A nanobody against a DUF4377 domain-containing protein from Robertkochia

The chemical problem at this site is its mixed character. Greasy side chains on the target's strands lie among charges of both signs, with loops alongside, so a binder has to cover nonpolar surface without stranding polar groups. Our binder is a nanobody, with residues numbered sequentially along each chain rather than by an antibody scheme. All structures and binding effects here are predicted from modelled interfaces, and none is measured.

Target sequence: MIFTGVVITACEKDDICPPDSGTTAYLKVGFFDIQDREVPKAVPRLRIVGVGKDITVGTFADRSSQTEVALPLKNYDTASEFFLVQDSASDSTGAEIGNIDRLAVNYQTNERFISRGCGYAVTYTLNQVTQNPGGSDPSPWILALEVTESGVEPQDTLHVKIYH

Starting nanobody: QVQLVESGGGLVQAGGSLRLSCTASGRTFSDFDMAWFRQAPGKERDRVSAISYDGSETWYHDSVKGRFTISRDNAKNTVYLQMNSLKPEDTAVYYCAAALFLRDTGRYLIIYWGQGTQVTVSS

Structure prediction before any mutation:
Amino acid sequence: MIFTGVVITACEKDDICPPDSGTTAYLKVGFFDIQDREVPKAVPRLRIVGVGKDITVGTFADRSSQTEVALPLKNYDTASEFFLVQDSASDSTGAEIGNIDRLAVNYQTNERFISRGCGYAVTYTLNQVTQNPGGSDPSPWILALEVTESGVEPQDTLHVKIYH
Amino acid sequence: QVQLVESGGGLVQAGGSLRLSCTASGRTFSDFDMAWFRQAPGKERDRVSAISYDGSETWYHDSVKGRFTISRDNAKNTVYLQMNSLKPEDTAVYYCAAALFLRDTGRYLIIYWGQGTQVTVSS
């Protein structure tokens, strides 16, 4: 029958990547009611900005209501920090008037080799997650947090719960 | 985590000069763009001047351009506003702010505010 398509077969395994290969894992953060810690509680008009970035986190619509978000961690680094703004809005000068809290994430970065054609996947292991390190303003909206899963991999698994 | 403290305000006659300083304590000052705002009695707060985190770019409101100069010294965690040729309409409380410019929104995220320093320009 046919052919010579066999030559193509010798290269295809290195060039074809599983759907999840090379995917960088995201930190999954859920928002819950401090007074009933199993009940999801949305954060209204949420804005998140990574420290060292000049754009909002793009994994959700800016200033939308969210019960869960996915946050990108810095590759090949041991720390990422975020500004989390509740009720984000702008005054007439363009300045933020929402309630700004901070989230600091300390972790190890792990690399997993997939193949020469697919490269590496990046995962993380959380060491510590801290709300408002070094103190906060008088009115923080983040009241508590807990780490529910320290292994950050490409899975639909919640890693951090924030209570407000 | 960052506290901003302004100084250098006071009473000055029209045509005079003042230099405002804003000193940051806490974590890395060079992570932030810095700005001066002012608020006159009965008015909304206005942006007066801004300077990028590395000092390479500056911005001035048209009403102060050519009279005011913003600068920063990242080694001293300090931003300055040199105000020359002062006019009575420059009378306001001046606030220092630490911010990030978000290019996707075209707006600042103001993260920290100072307490303000009074500038009064008499005729």
């Amino acid at each position: 029958m046919i052919f010579t398509g066999v030559v193509i077969t010798a290269c295809e395994k290195d060039d074809i990547c599983p759907p999840d290969s090379g995917t960088t894992a995201y930190l999954k953060v859920g928002f819950f009611d401090i007074q009933d810690r199993e009940v999801p509680k949305a954060v209204p008009r949420l804005r998140i900005v990574g420290v060292g970035k000049d754009i909002t986190v793009g994994t959700f619509a800016d200033r939308s209501s969210q019960t869960e978000v996915a946050l990108p961690l810095k590759n090949y680094d041991t720390a990422s920090e975020f500004f989390l703004v509740q009720d984000s809005a702008s005054d007439s000068t363009g300045a933020e008037i929402g309630n700004i809290d901070r989230l600091a994430v300390n972790y190890q970065t792990n690399e997993r080799f997939i193949s020469r054609g697919c490269g590496y996947a990046v995962t993380y292991t959380l060491n510590q997650v801290t709300q408002n390190p070094g103190g906060s303003d008088p009115s923080p909206w983040i009241l508590a947090l807990e780490v529910t899963e320290s292994g950050v991999e490409p899975q639909d698994t919640l890693h951090v719960k924030i209570y407000h | 985590q960052v506290q901003l403290v302004e100084s250098g305000g006071g009473l000055v006659q029209a045509g005079g000069s003042l230099r405002l300083s804003c000193t940051a304590s806490g974590r890395t000052f060079s992570d932030f763009d810095m700005a001066w705002f002012r608020q006159a009695p009965g008015k909304e707060r206005d942006r007066v001047s801004a300077i990028s985190y590395d000092g390479s770019e500056t911005w001035y409101h048209d009403s102060v351009k050519g009279r005011f100069t913003i600068s920063r010294d990242n080694a001293k965690n300090t931003v300055y506003l040199q105000m020359n040729s002062l006019k009575p309409e420059d009378t306001a409380v001046y606030y220092c702010a630490a911010a990030l410019f978000l290019r996707d929104t075209g707006r600042y995220l103001i993260i920290y505010w100072g307490q303000g320093t009074q500038v009064t320009v008499s005729s």

Initially CDR3 makes most of the contacts. Its Leu100, Leu102, Leu109 and Ile111 cover a patch that includes target Val49 and Phe83, while its Arg103 and Asp104 meet the target loop from Asp54 to Thr56. In CDR1, Arg27 pairs with target Glu81. Each step makes one change to the reference, the best design so far.

Step 1. Given F32L, the model expects weaker binding, so the reference stands. Phe32 in CDR1 only grazes target Phe83, yet with leucine the nanobody cannot be placed reliably. That slight contact hardly explains the loss; perhaps the ring also supports the binder's own loops.

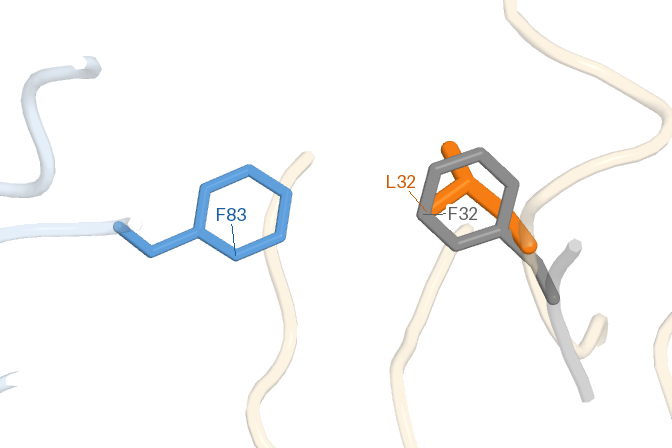
F32L beside target Phe83, with the old side chain gray, the new one orange and target residues blue, as in all close-ups. The close-ups each come from a single predicted structure, whose polar contacts are dashed; a bond that most other predictions lack is treated as absent in the text.

Step 2. The predicted effect of I110G is a reduction in binding, and it is dropped. Ile110 in CDR3 rests against target Ala95, and with glycine the docking becomes uncertain. The change probably costs both that nonpolar contact and the stiffness a branched side chain lends the backbone.

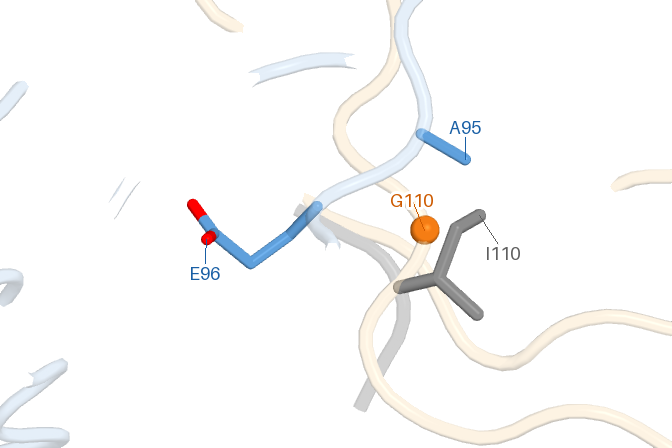
I110G with target Ala95 and Glu96.

Step 3. The Y112E change seems to do little to predicted binding and is not kept. Tyr112, at the end of CDR3, brushes target Arg102, but glutamate finds no lasting partner despite its complementary charge. Elsewhere, gains and losses may cancel: binder Asp31 reaches target Val51 and binder Leu100 reaches Val49, while binder Leu102 leaves target Arg47 and Asp54, and binder Gln1 loses its hydrogen bond to Arg102.

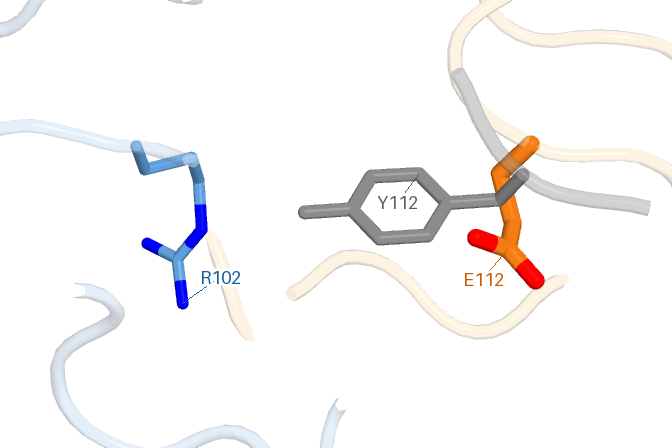
Y112E with target Arg102.

Step 4. With F101R, expected binding is diminished, and we keep the reference. Phe101 in CDR3 makes only glancing contact with target Asp54. Arginine could in principle pair with that acid, but no dependable complex emerges. The contacts leave this unexplained, though the ring may help shape CDR3.

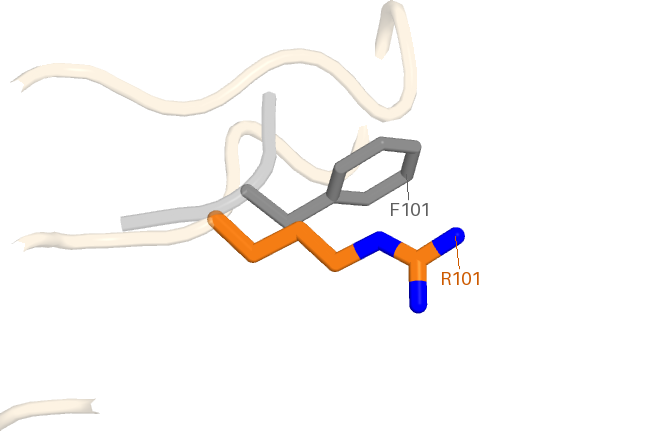
F101R, with no target residue close enough to draw.

Step 5. Judged against the reference, I110F reduces predicted binding and is set aside. The isoleucine's contact with target Ala95 gives way to an uncertain placement. Since both glycine and phenylalanine do worse, this CDR3 position appears to need a particular size and shape.

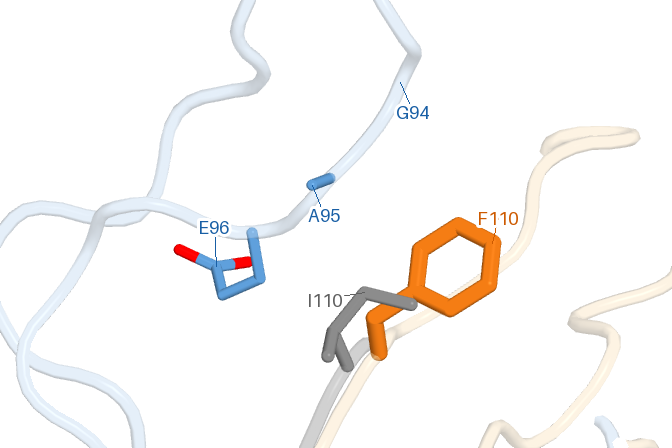
I110F with target Gly94, Ala95 and Glu96.

Step 6. The D31G change seems to help in the model, and it enters the reference. Neither aspartate nor glycine at this CDR1 position holds a steady target contact. The gain appears in CDR3, where Tyr108 forms a main-chain hydrogen bond with target Glu96. Removing a charge or freeing CDR1 may let the binder settle differently, but the link is indirect.

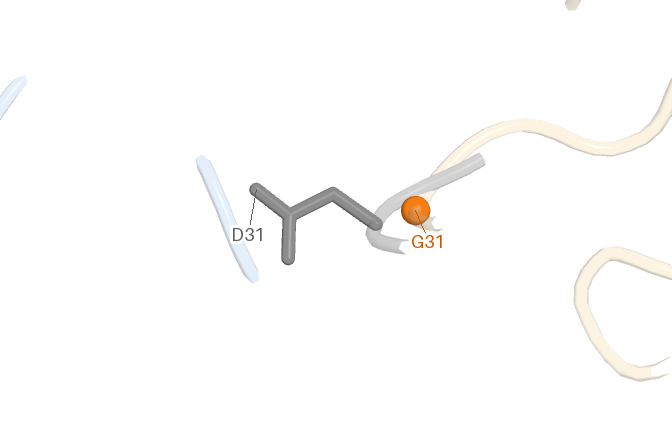
D31G, with no target residue close enough to draw.

Step 7. Given R107D, the model expects improved binding, and the change is carried forward. Arg107 in CDR3 lay against target Glu96; aspartate instead forms salt bridges with target Arg47 and Arg63 and a hydrogen bond to Ser90. The reversal plausibly suits this basic corner. Binder Tyr108 also gains a main-chain bond to target Gly94, while binder Arg27 loses its salt bridge to Glu81 but escapes the like charge of target Arg102.

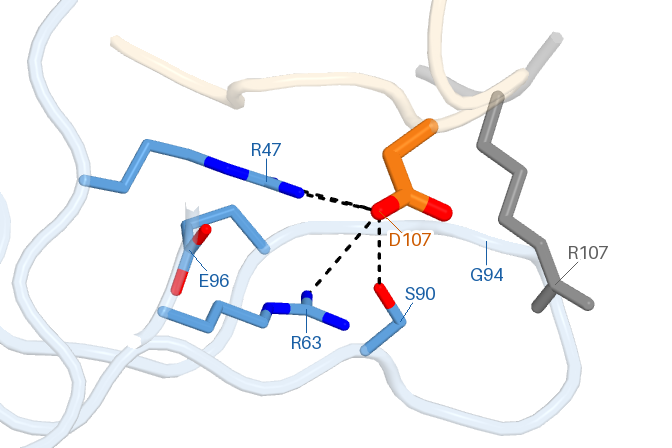
R107D with target Arg47, Arg63, Ser90, Gly94 and Glu96.

Step 8. The effect of D104F on predicted binding is a large reduction, so aspartate stays. Asp104 in CDR3 lies against target Ile55 and Thr56, hydrogen bonding to both the side chain and backbone of the threonine. Phenylalanine cannot supply those bonds, which likely explains why the model finds no convincing arrangement.

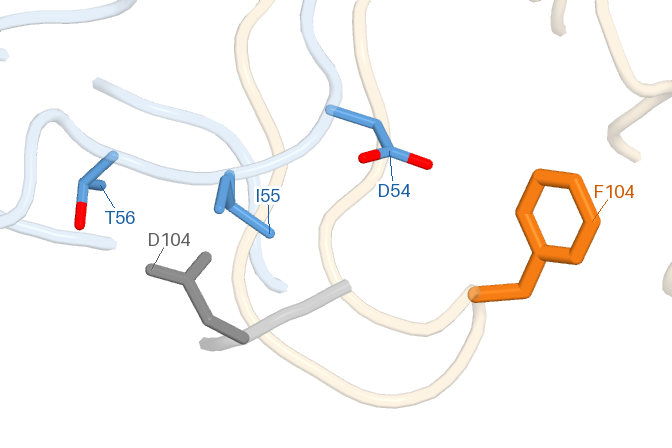
D104F laid onto the earlier design's pose, with target Asp54, Ile55 and Thr56.

Step 9. The Y108G change seems to hurt modelled binding badly and is discarded. Tyr108 in CDR3 pairs its backbone with those of target Gly94 and Glu96. Glycine retains the necessary atoms, yet the binding mode becomes doubtful. Presumably the tyrosine helps hold this stretch in a conformation that can pair.

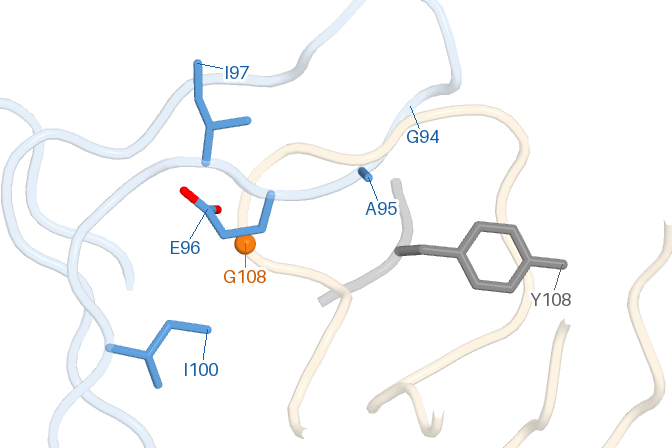
Y108G laid onto the earlier design's pose, with target Gly94, Ala95, Glu96, Ile97 and Ile100.

Step 10. With D107E, expected binding is about the same, and the reference keeps aspartate. Glutamate preserves the salt bridges to target Arg47 and Arg63 and the bond to Ser90, adding close contact with Ser90 and Gly94. Other contacts reshuffle, with binder Phe32 gaining target Phe83 as binder Leu109 loses it. The carboxylate appears to matter more than its reach.

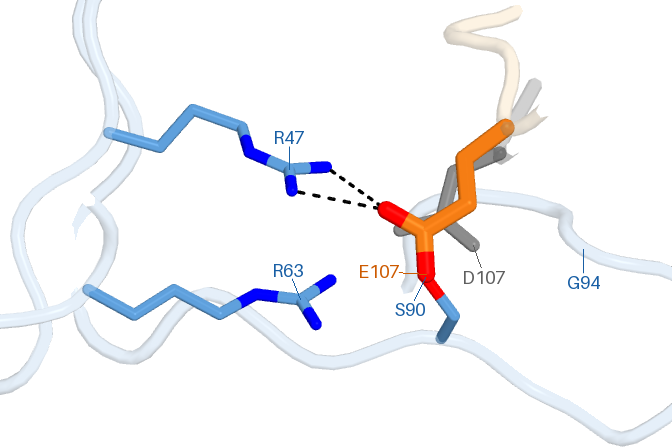
D107E with target Arg47, Arg63, Ser90 and Gly94.

Step 11. Against the reference, R103G brings a large predicted improvement and is adopted. This CDR3 arginine had a salt bridge, close contact and a main-chain hydrogen bond with target Asp54; glycine keeps only the main-chain bond. Meanwhile binder Phe32 reaches target Val51, and binder Arg27 regains Glu81, though again near target Arg102. Glycine may let the loop seat with less strain, outweighing the lost ion pair, but the contacts alone do not explain so large a gain.

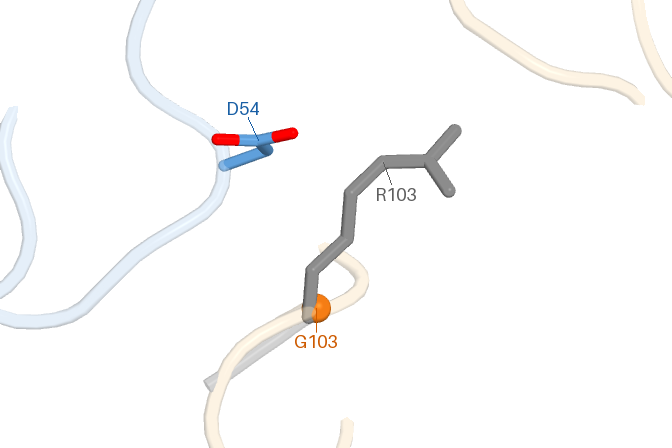
R103G with target Asp54.

Step 12. The F32Y change seems to leave predicted binding much as it is, and phenylalanine stays. Tyrosine keeps this CDR1 ring against target Val51 and Phe83 and adds a hydrogen bond to Glu81, which may only repay the cost of shedding water. Taken with the earlier leucine, this suggests the aromatic ring is what counts.

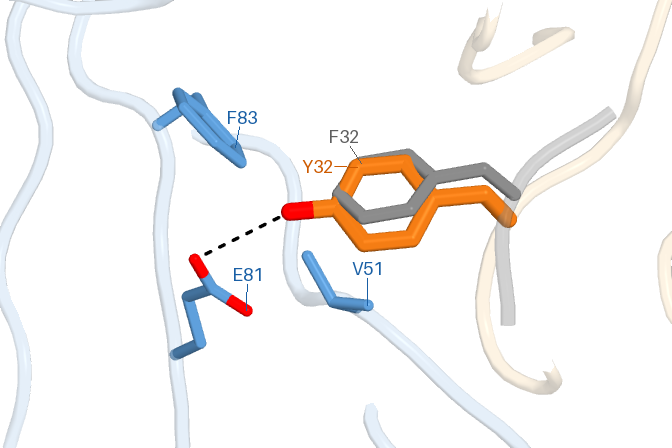
F32Y with target Val51, Glu81 and Phe83.

Step 13. Given D107Y, the model expects far weaker binding, and the reference is retained. Binder Asp107 engages target Arg47, Arg63, Ser90 and Gly94, whereas tyrosine leaves the complex poorly defined. A bulky neutral ring cannot form the salt bridges, consistent with acids faring best of the residues tried here.

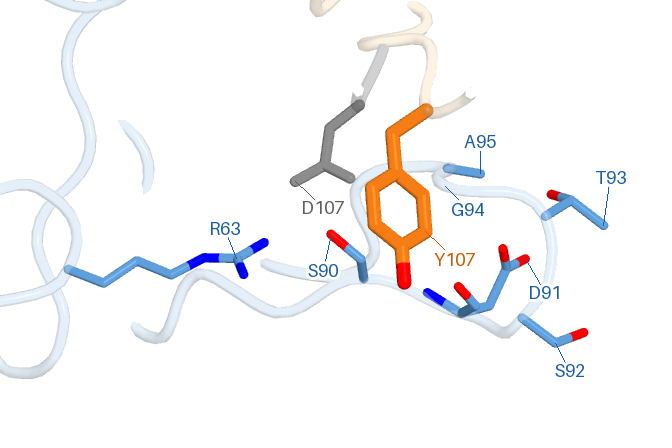
D107Y laid onto the earlier design's pose, with target Arg63 and the loop from Ser90 to Ala95.

Step 14. The effect of D104F, now alongside Gly103, is again a large predicted reduction, and it is dropped. The aspartate's contact with target Ile55 and its bonds to Thr56 disappear, and phenylalanine finds no steady partner. The nanobody shifts, its Leu102 leaving target Arg47 and its Tyr53 meeting target Gly52. This supports reading Asp104 as a polar anchor.

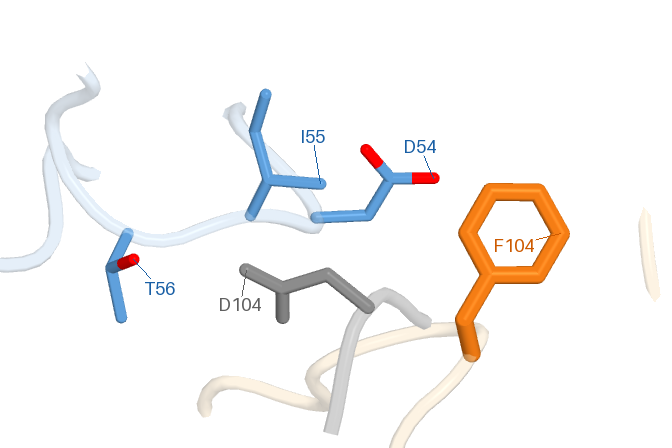
D104F with target Asp54, Ile55 and Thr56.

Step 15. The L109E change seems to hurt predicted binding severely, so leucine stays. Leu109 in CDR3 nestles against target Val49, Glu96 and Ile100; with glutamate, the model cannot settle on a placement. Burying a carboxylate among greasy side chains and beside another acid is probably too costly.

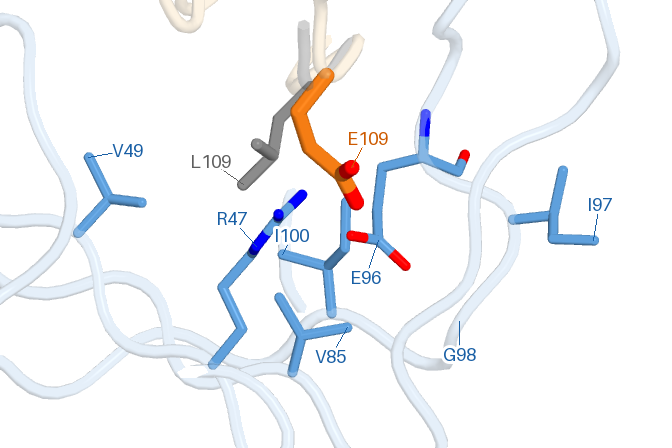
L109E laid onto the earlier design's pose, with target Arg47, Val49, Val85, Glu96, Ile97, Gly98 and Ile100.

Step 16. With Y112K, expected binding is greatly diminished, and the change is not kept. Binder Tyr112 now lies against target Gly135; lysine holds no stable contact, and the nanobody docks differently. Since glutamate was tolerated, positive charge near target Arg102 may be the trouble, although that comparison spans different references.

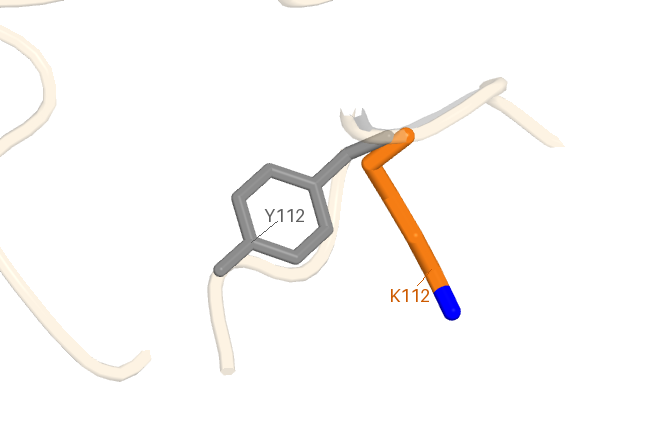
Y112K with the old binder laid onto the new pose and no target residue close enough to draw.

The best design overall carries D31G, R107D and R103G. Its interface is confidently modelled, and it is predicted to bind far better than the start.

Final nanobody: QVQLVESGGGLVQAGGSLRLSCTASGRTFSGFDMAWFRQAPGKERDRVSAISYDGSETWYHDSVKGRFTISRDNAKNTVYLQMNSLKPEDTAVYYCAAALFLGDTGDYLIIYWGQGTQVTVSS

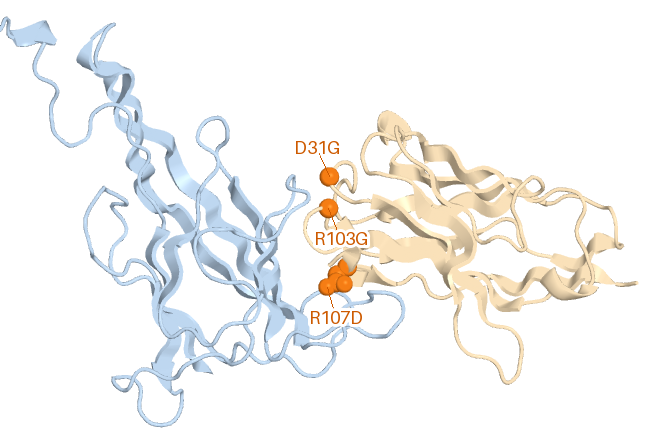
The final complex, with the target pale blue, the binder pale orange and side chains that differ from the start as orange spheres.

The predictions favor a CDR3 with a nonpolar center and well-placed polar anchors. Binder Leu100, Leu102, Leu109 and Ile111 cover target Val49, Phe83 and Ile100, although of these leucines and isoleucine only Leu109 was varied. An aromatic ring at binder position 32 adds cover over target Val51 and Phe83. The anchors are an acid at binder 107 facing target Arg47 and Arg63, binder Asp104 bonding to target Thr56, and binder Tyr108 pairing its backbone with target Gly94 and Glu96. Glycine is preferred to the original charged residues at binder 31 and 103, and Phe101 and Ile110 are best left in place.

The model disfavors rings in place of the acids at binder 104 and 107, glycine at 108 or 110, phenylalanine at 110, leucine at 32, an acid at 109, and positive charge at 101 or 112. Added hydrogen bonds and salt bridges do not reliably raise predicted affinity here; they appear to pay only where the loop can present them comfortably.